Engineer: A tryptophan on one strand of our target, a pirin family protein from Hyphomicrobiales, lies beneath the nanobody's CDR3 loop.

Target: MHPHKDDEILTYMRGGEMLHRDTVGNEKKLDKTRFMMMTAGHHFQHEELMLGETPVRALQIFLRPYAQNLEPMVQFHDFVDEFSDDSWRLIAGPRKAPLTVRSDVWVFDVRLSAGTTLRLPTADNSGLACLLFVFKGKIRFGNETVSDGESVFVTSFEQHPTALTETDIVLFSFDTDVQVFRGGMFSGNQKRGR

Starting nanobody: QVQLQESGGGLVQAGGSLRLSCTASGRIDSKYIMGWFRQAPGKDREFVAAIKWDGTIIDNAGSVKGRFTISRDNAKNTVYLQMNSLKPEDTAVYYCAASRFNFVYVPSLYDYWGQGTQVTVSS

Predicted starting complex, target first:
Amino acid sequence: MHPHKDDEILTYMRGGEMLHRDTVGNEKKLDKTRFMMMTAGHHFQHEELMLGETPVRALQIFLRPYAQNLEPMVQFHDFVDEFSDDSWRLIAGPRKAPLTVRSDVWVFDVRLSAGTTLRLPTADNSGLACLLFVFKGKIRFGNETVSDGESVFVTSFEQHPTALTETDIVLFSFDTDVQVFRGGMFSGNQKRGR
Amino acid sequence: QVQLQESGGGLVQAGGSLRLSCTASGRIDSKYIMGWFRQAPGKDREFVAAIKWDGTIIDNAGSVKGRFTISRDNAKNTVYLQMNSLKPEDTAVYYCAASRFNFVYVPSLYDYWGQGTQVTVSS
């Protein structure tokens, strides 16, 4: 069991199987179609066990919530398909999302066919930003080539990714001026830890 | 319950014009973004245009820029798509949709969809 502070944690699975257990009684297997969103409270603990002989390929994505001392919560969602081909799929967000994150952050994924250019999910708007993360593959974005494990930070939405090979992308959309991201909710969490 | 209803589709010769209308039955508040999508036979649904409640045009698809104009009458709860210089490749079912989110290119984030209206452009 590993204690966590007030973070929203998305477990994004791309291979293998993982068993999640926590101190509020959840015990659930994760795989390529079952993802988890977890809010680790001040006294919340959990563990993940790797199952079987297939290597686990996953991201654990830590997101700062917009308020401290939120009730611990664990969510699971079963996606019908392993991938969303050439179309953005909503994974997590504050509203109308398969997994609810308690922050103004939206998470999308996509599998792009080689040669495909896909518009970013939003139009060019002041105060918004995207982080494009290439989980596997290679894209061209403007004059940049972005490969496995690399990312590009986007504040102007005139350019769009073009896949050079079949590419899996995870995209985060957020407001760059949100006070919660600047204010360091972290200090309030430590007060409860005493 | 809120419903969107498109009208104004039909058969037109290449180079002609049509005006599509989308009227909501029920309450759609002024914070919604309204969009048009189209789906040709055997193809995926394609973004056409979107407009904010204040009348600001958000975007037009590159294939229709200069030819299609989106507009909105908030008092009538109606969105229009004026389609000029129509081409055979514009043949599709046209769908009106409404979203509260600024993710205009993501169909799954549109709360309401119309039933669609057929536009057929003959050569």

Analyst: That is the target's Trp106, touched by the binder's Phe101, Phe103 and Leu109. Numbering is sequential along each chain, not by an antibody scheme. Every structure and outcome here is computed, and none is measured.

Engineer: The start is our running best. Binder Val104 grazes target Pro121, while binder Val106 rests on target Phe108 and Pro121. Suppose V104M and V106H are introduced. What happens to binding?

Analyst: It probably weakens. No reliable pose emerges, so I can only infer that flexible methionine or polar histidine fits this hydrophobic surface poorly.

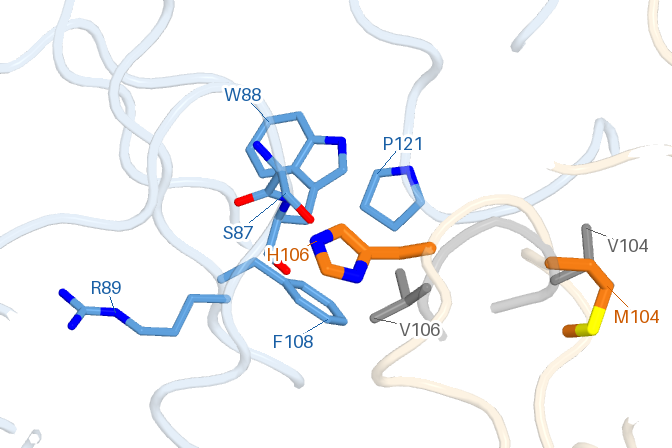
V104M and V106H near target Phe108 and Pro121, with old side chains gray, new ones orange and target residues blue. Only one of the repeated predictions is pictured each time, with dashes for its possible hydrogen bonds; a bond that most other predictions lack is treated as absent in the text.

Engineer: Binder Lys52 has no steady contact, and Asp111 forms a salt bridge with target Lys96. Is K52T with D111W a gain, a loss or neutral?

Analyst: A large predicted loss, with the pose uncertain. Tryptophan cannot replace that charge pair, though Thr52 may contribute too.

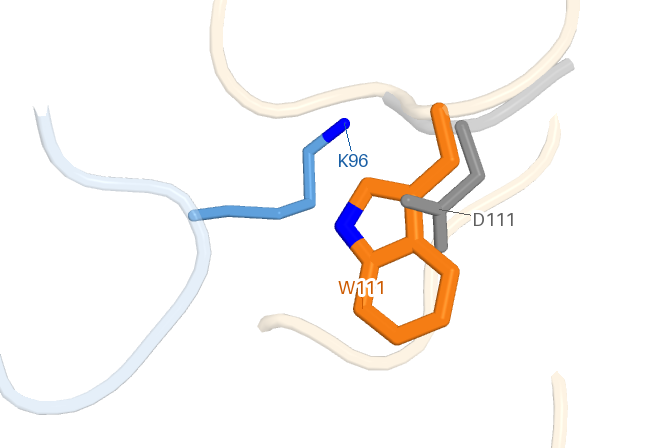
D111W beside target Lys96.

Engineer: Binder Phe101 lies against target Arg95, Lys96 and Trp106, and binder Val106 against target Phe108 and Pro121. Do F101G and V106F make a weaker or stronger partner?

Analyst: Stronger, the model says, and this becomes the running best. Gly101 makes no steady contact, but the binder's Phe106 spreads across target Trp88, Arg89, Leu90 and Phe108. Binder Asn102 moves its hydrogen bond from target Thr122 to Ala123, and Ser108 bonds to the backbone of target Lys96. The ring plausibly covers more hydrophobic surface while glycine lets the loop adjust, but their shares cannot be separated.

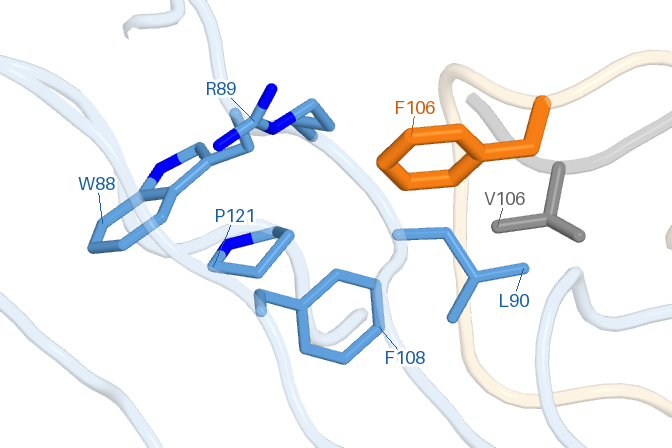
V106F among target Trp88, Arg89, Leu90 and Phe108.

Engineer: Binder Asp59 now only brushes target Arg119, while Phe103 nestles against target Trp106, Phe108, Thr122 and Ser173. With D59F and F103M, is binding up, down or flat?

Analyst: Sharply down in the prediction, without a dependable pose. Methionine may miss the ring's flat packing, and Phe59 removes a negative charge near arginine.

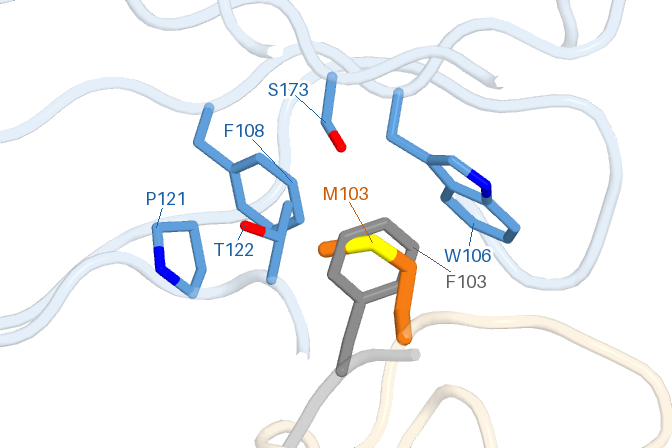
F103M by target Trp106, Phe108, Thr122 and Ser173.

Engineer: Binder Tyr105 leans on target Pro121, and Phe106 covers the patch around target Trp88. Would Y105N with F106Y hurt the grip?

Analyst: Yes, the modelled grip is far weaker, and the pose is unsettled. Asparagine gives up ring-on-proline packing, and the added hydroxyl at 106 may be awkward to bury.

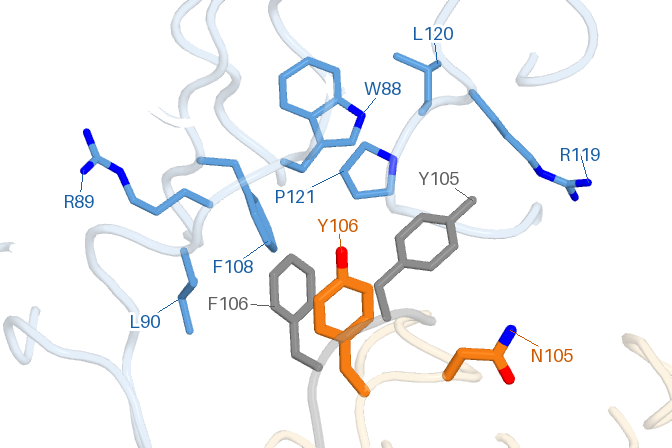
Y105N and F106Y near target Trp88, Leu90, Phe108 and Pro121.

Engineer: Besides Phe106 on that patch, the binder has Ser108 bonded to the backbone of target Lys96. Does F106N with S108E bind more tightly than the running best?

Analyst: No, less tightly, by prediction. Asn106 holds no steady contact and Glu108 scarcely reaches target Lys96. The pose shifts, adding salt bridges from binder Lys31 and Asp59 to target Asp175 and Arg119, but these apparently cannot replace the lost packing.

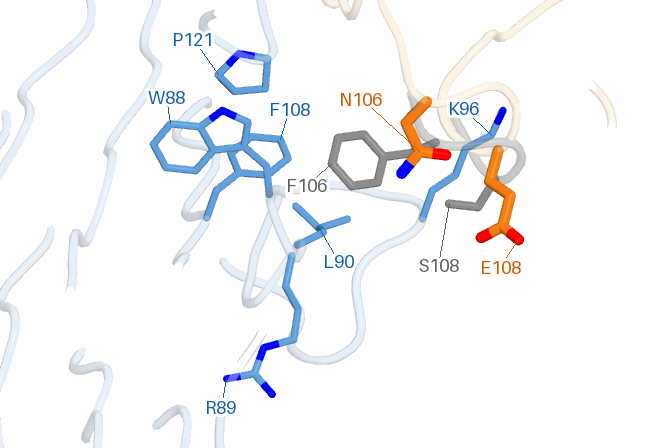
F106N and S108E near target Trp88, Leu90, Lys96 and Phe108.

Engineer: Binder Ile58 skims target Arg119, and Tyr105 sits on target Pro121. What would I58G with Y105L do?

Analyst: It would probably weaken binding greatly. The pose is unclear, but leucine may be a poor substitute for the ring, and glycine may loosen CDR2.

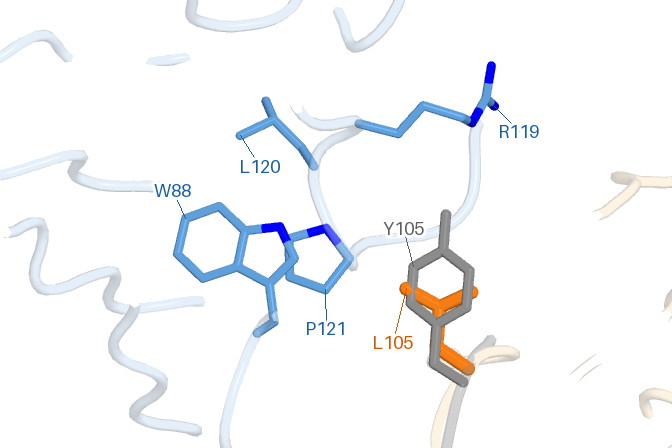
Y105L near target Trp88 and Pro121.

Engineer: Binder Val104 now shares a backbone hydrogen bond with target Pro121 and touches Ala123. Binder Leu109 meets target Leu90 and Trp106. How would you label V104Y with L109A?

Analyst: A heavy computed loss, with no trustworthy placement. Tyrosine could crowd the backbone pairing, while alanine is probably too short to cover target Trp106.

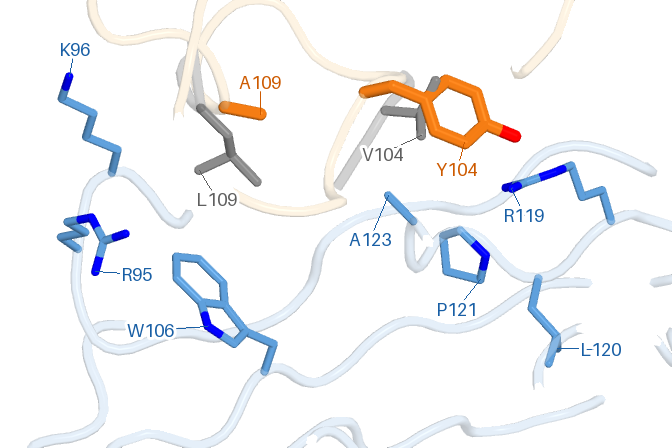
V104Y and L109A near target Trp106, Pro121 and Ala123.

Engineer: Binder Ile33, in CDR1, contacts target Ala123, and Asp59 lies just within reach of target Arg119. Is I33T with D59L weaker or stronger?

Analyst: Much weaker, the model suggests, and it finds no firm pose. Threonine trims a hydrophobic contact and leucine removes a charge, and either could matter.

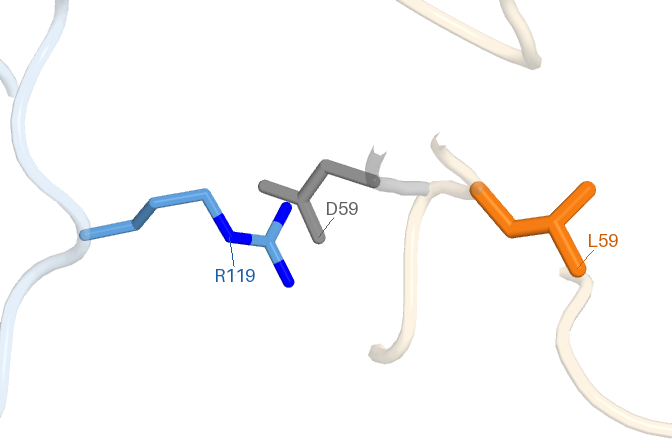
D59L beside target Arg119.

Engineer: Binder Phe103 sits against target Trp106 and Phe108, whereas Tyr110 has no lasting contact. Up, down or flat for F103S with Y110D?

Analyst: Predicted far down, with the pose in doubt. Serine would leave those target rings largely uncovered. The contacts say nothing about Asp110's part.

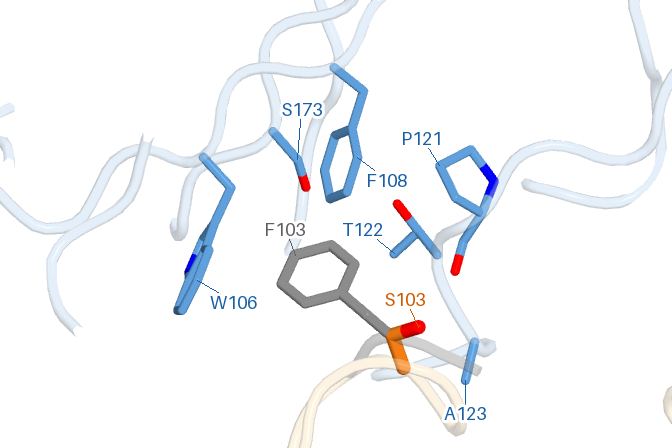
F103S by target Trp106, Phe108 and Thr122.

Engineer: Take binder Tyr105, on target Pro121, with that same noncontacting Tyr110. Would Y105R and Y110R harm binding?

Analyst: Yes, severely, according to the model, which cannot place the binder securely. Added positive charge may be unwelcome at a site bordered by target Arg95, Lys96 and Arg119.

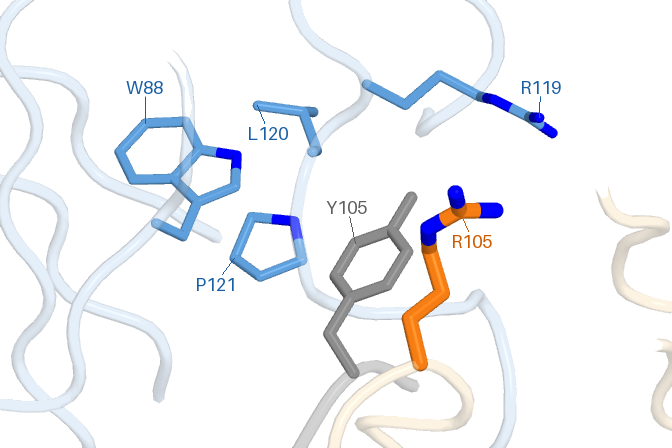
Y105R near target Trp88, Arg119 and Pro121.

Engineer: Binder Ile58 hardly meets target Arg119, while Val104 bonds to target Pro121 and touches Ala123. Does I58L with V104I bind more tightly?

Analyst: Yes, far more tightly in the prediction, making it the running best. Leu58 has a hydrogen bond to target Arg119 involving backbone, and rests on Ala123. Ile104 keeps its backbone bond and packs against target Pro121 and Thr122. These modest changes seem to fit the target loop more snugly, though neither is isolated.

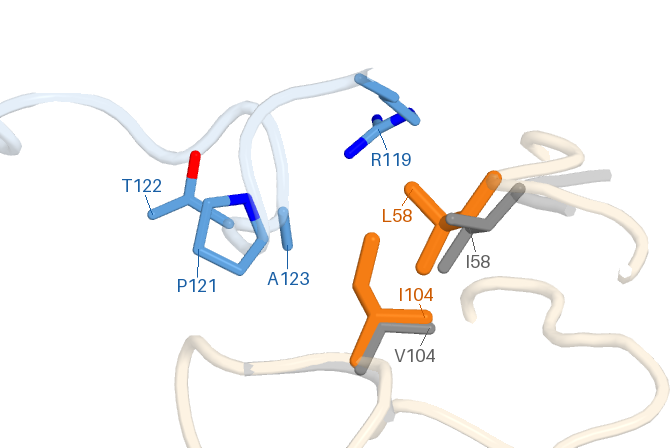
I58L and V104I along target Arg119, Pro121, Thr122 and Ala123.

Engineer: Binder Asp59 now rests against target Arg119, and Leu109 against target Leu90, Lys96 and Trp106. Suppose we add D59S and L109Q?

Analyst: Binding likely weakens. Ser59 keeps only a faint contact, Gln109 hydrogen-bonds to the backbone of target Arg95 and Lys96, and binder Asp111 loses a salt bridge to Arg95. The new polar bonds seem not to repay the lost packing and charge pairing.

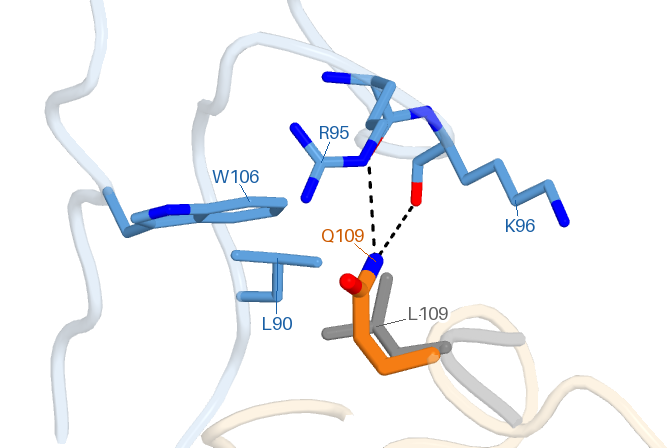
L109Q among target Leu90, Arg95, Lys96 and Trp106.

Engineer: Binder Leu58 engages target Arg119 and Ala123, and Phe103 spans target Trp106, Phe108, Thr122 and Ser173. Gain, loss or neutral for L58R with F103L?

Analyst: A large modelled loss. Arg58 finds no steady partner, Leu103 retains only target Trp106, and the pose shifts, breaking binder Asn102's backbone bond with target Ala123. Being hydrophobic may not suffice at 103, though Arg58 could share the blame.

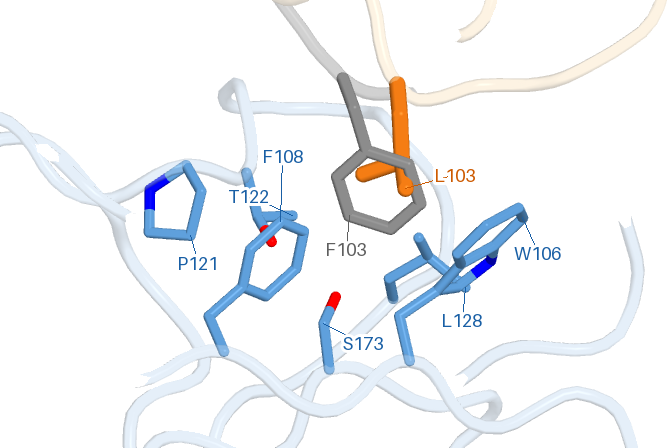
F103L by target Trp106, Phe108 and Thr122.

Engineer: With binder Asp59 on target Arg119 and Phe103 in that same niche, do D59Y and F103W make a weaker or stronger partner?

Analyst: Far weaker, the prediction indicates, with no convincing pose. Tryptophan may be too bulky there, and tyrosine again removes the charge at 59.

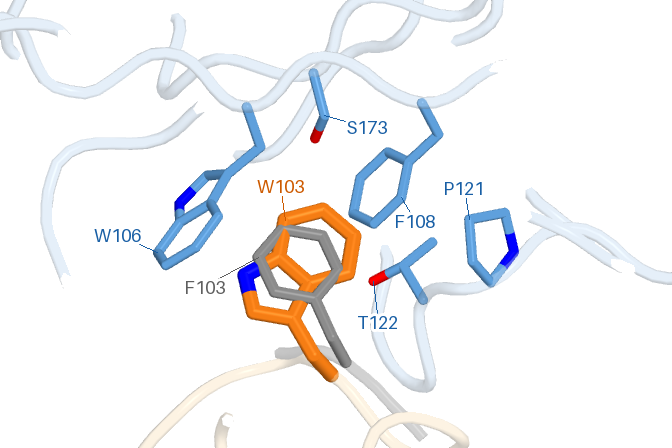
F103W by target Trp106, Phe108, Thr122 and Ser173.

Engineer: Binder Ile33 and Leu58 both touch target Ala123, and Leu58 also bonds to target Arg119. Up, down or flat for I33G with L58K?

Analyst: Steeply down, as computed, and the pose is unresolved. Glycine removes a packing side chain, and lysine may be repelled by target Arg119.

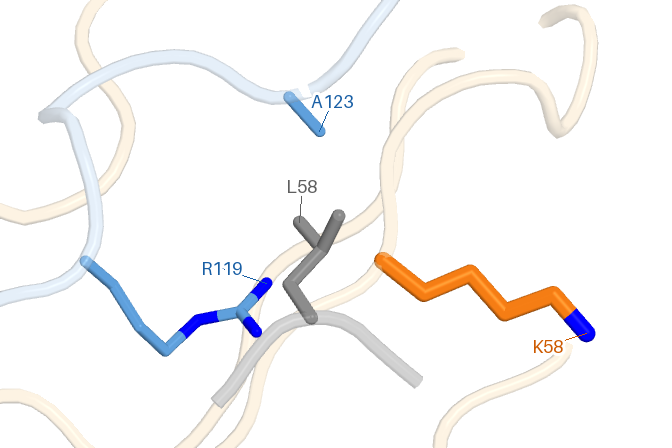
L58K near target Arg119 and Ala123.

Engineer: Which design is best overall?

Analyst: The one carrying I58L, F101G, V104I and V106F. It is predicted to bind far better than the start, with a confidently modelled interface.

Final nanobody: QVQLQESGGGLVQAGGSLRLSCTASGRIDSKYIMGWFRQAPGKDREFVAAIKWDGTILDNAGSVKGRFTISRDNAKNTVYLQMNSLKPEDTAVYYCAASRGNFIYFPSLYDYWGQGTQVTVSS

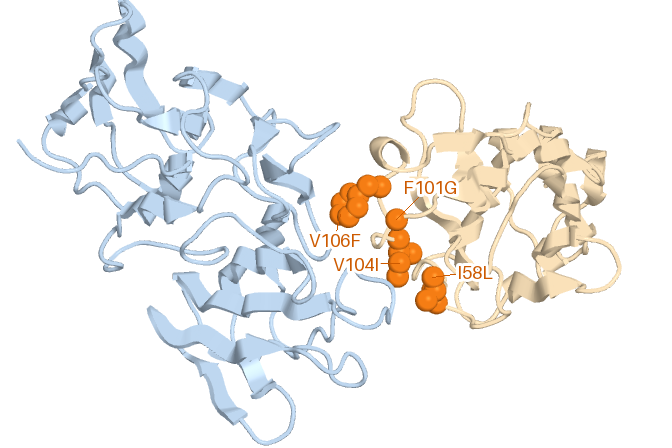
The final complex, with the target pale blue, the binder pale orange and side chains that differ from the start as orange spheres.

Engineer: So what does this target want from a binder?

Analyst: The predictions favor a hydrophobic CDR3: Phe103 against target Trp106 and Phe108, Tyr105 on target Trp88 and Pro121, Phe106 across target Trp88 and Leu90, and Leu109 on target Leu90 and Trp106. Position 101 can do without its ring.

Along the target loop from Arg119 to Asn125, they favor backbone pairing through binder Asn102 and Ile104, with aliphatic side chains at 33 and 58 touching target Ala123. At the edges, they favor binder Asp59 beside target Arg119 and Asp111 paired with target Arg95 and Lys96.

They disfavor resizing Phe103, removing the ring at 105, polar groups at 106 or 109, methionine or tyrosine at 104, positive charge at 58, and losing either aspartate. Because the changes all come in pairs, each preference for a single position remains an inference.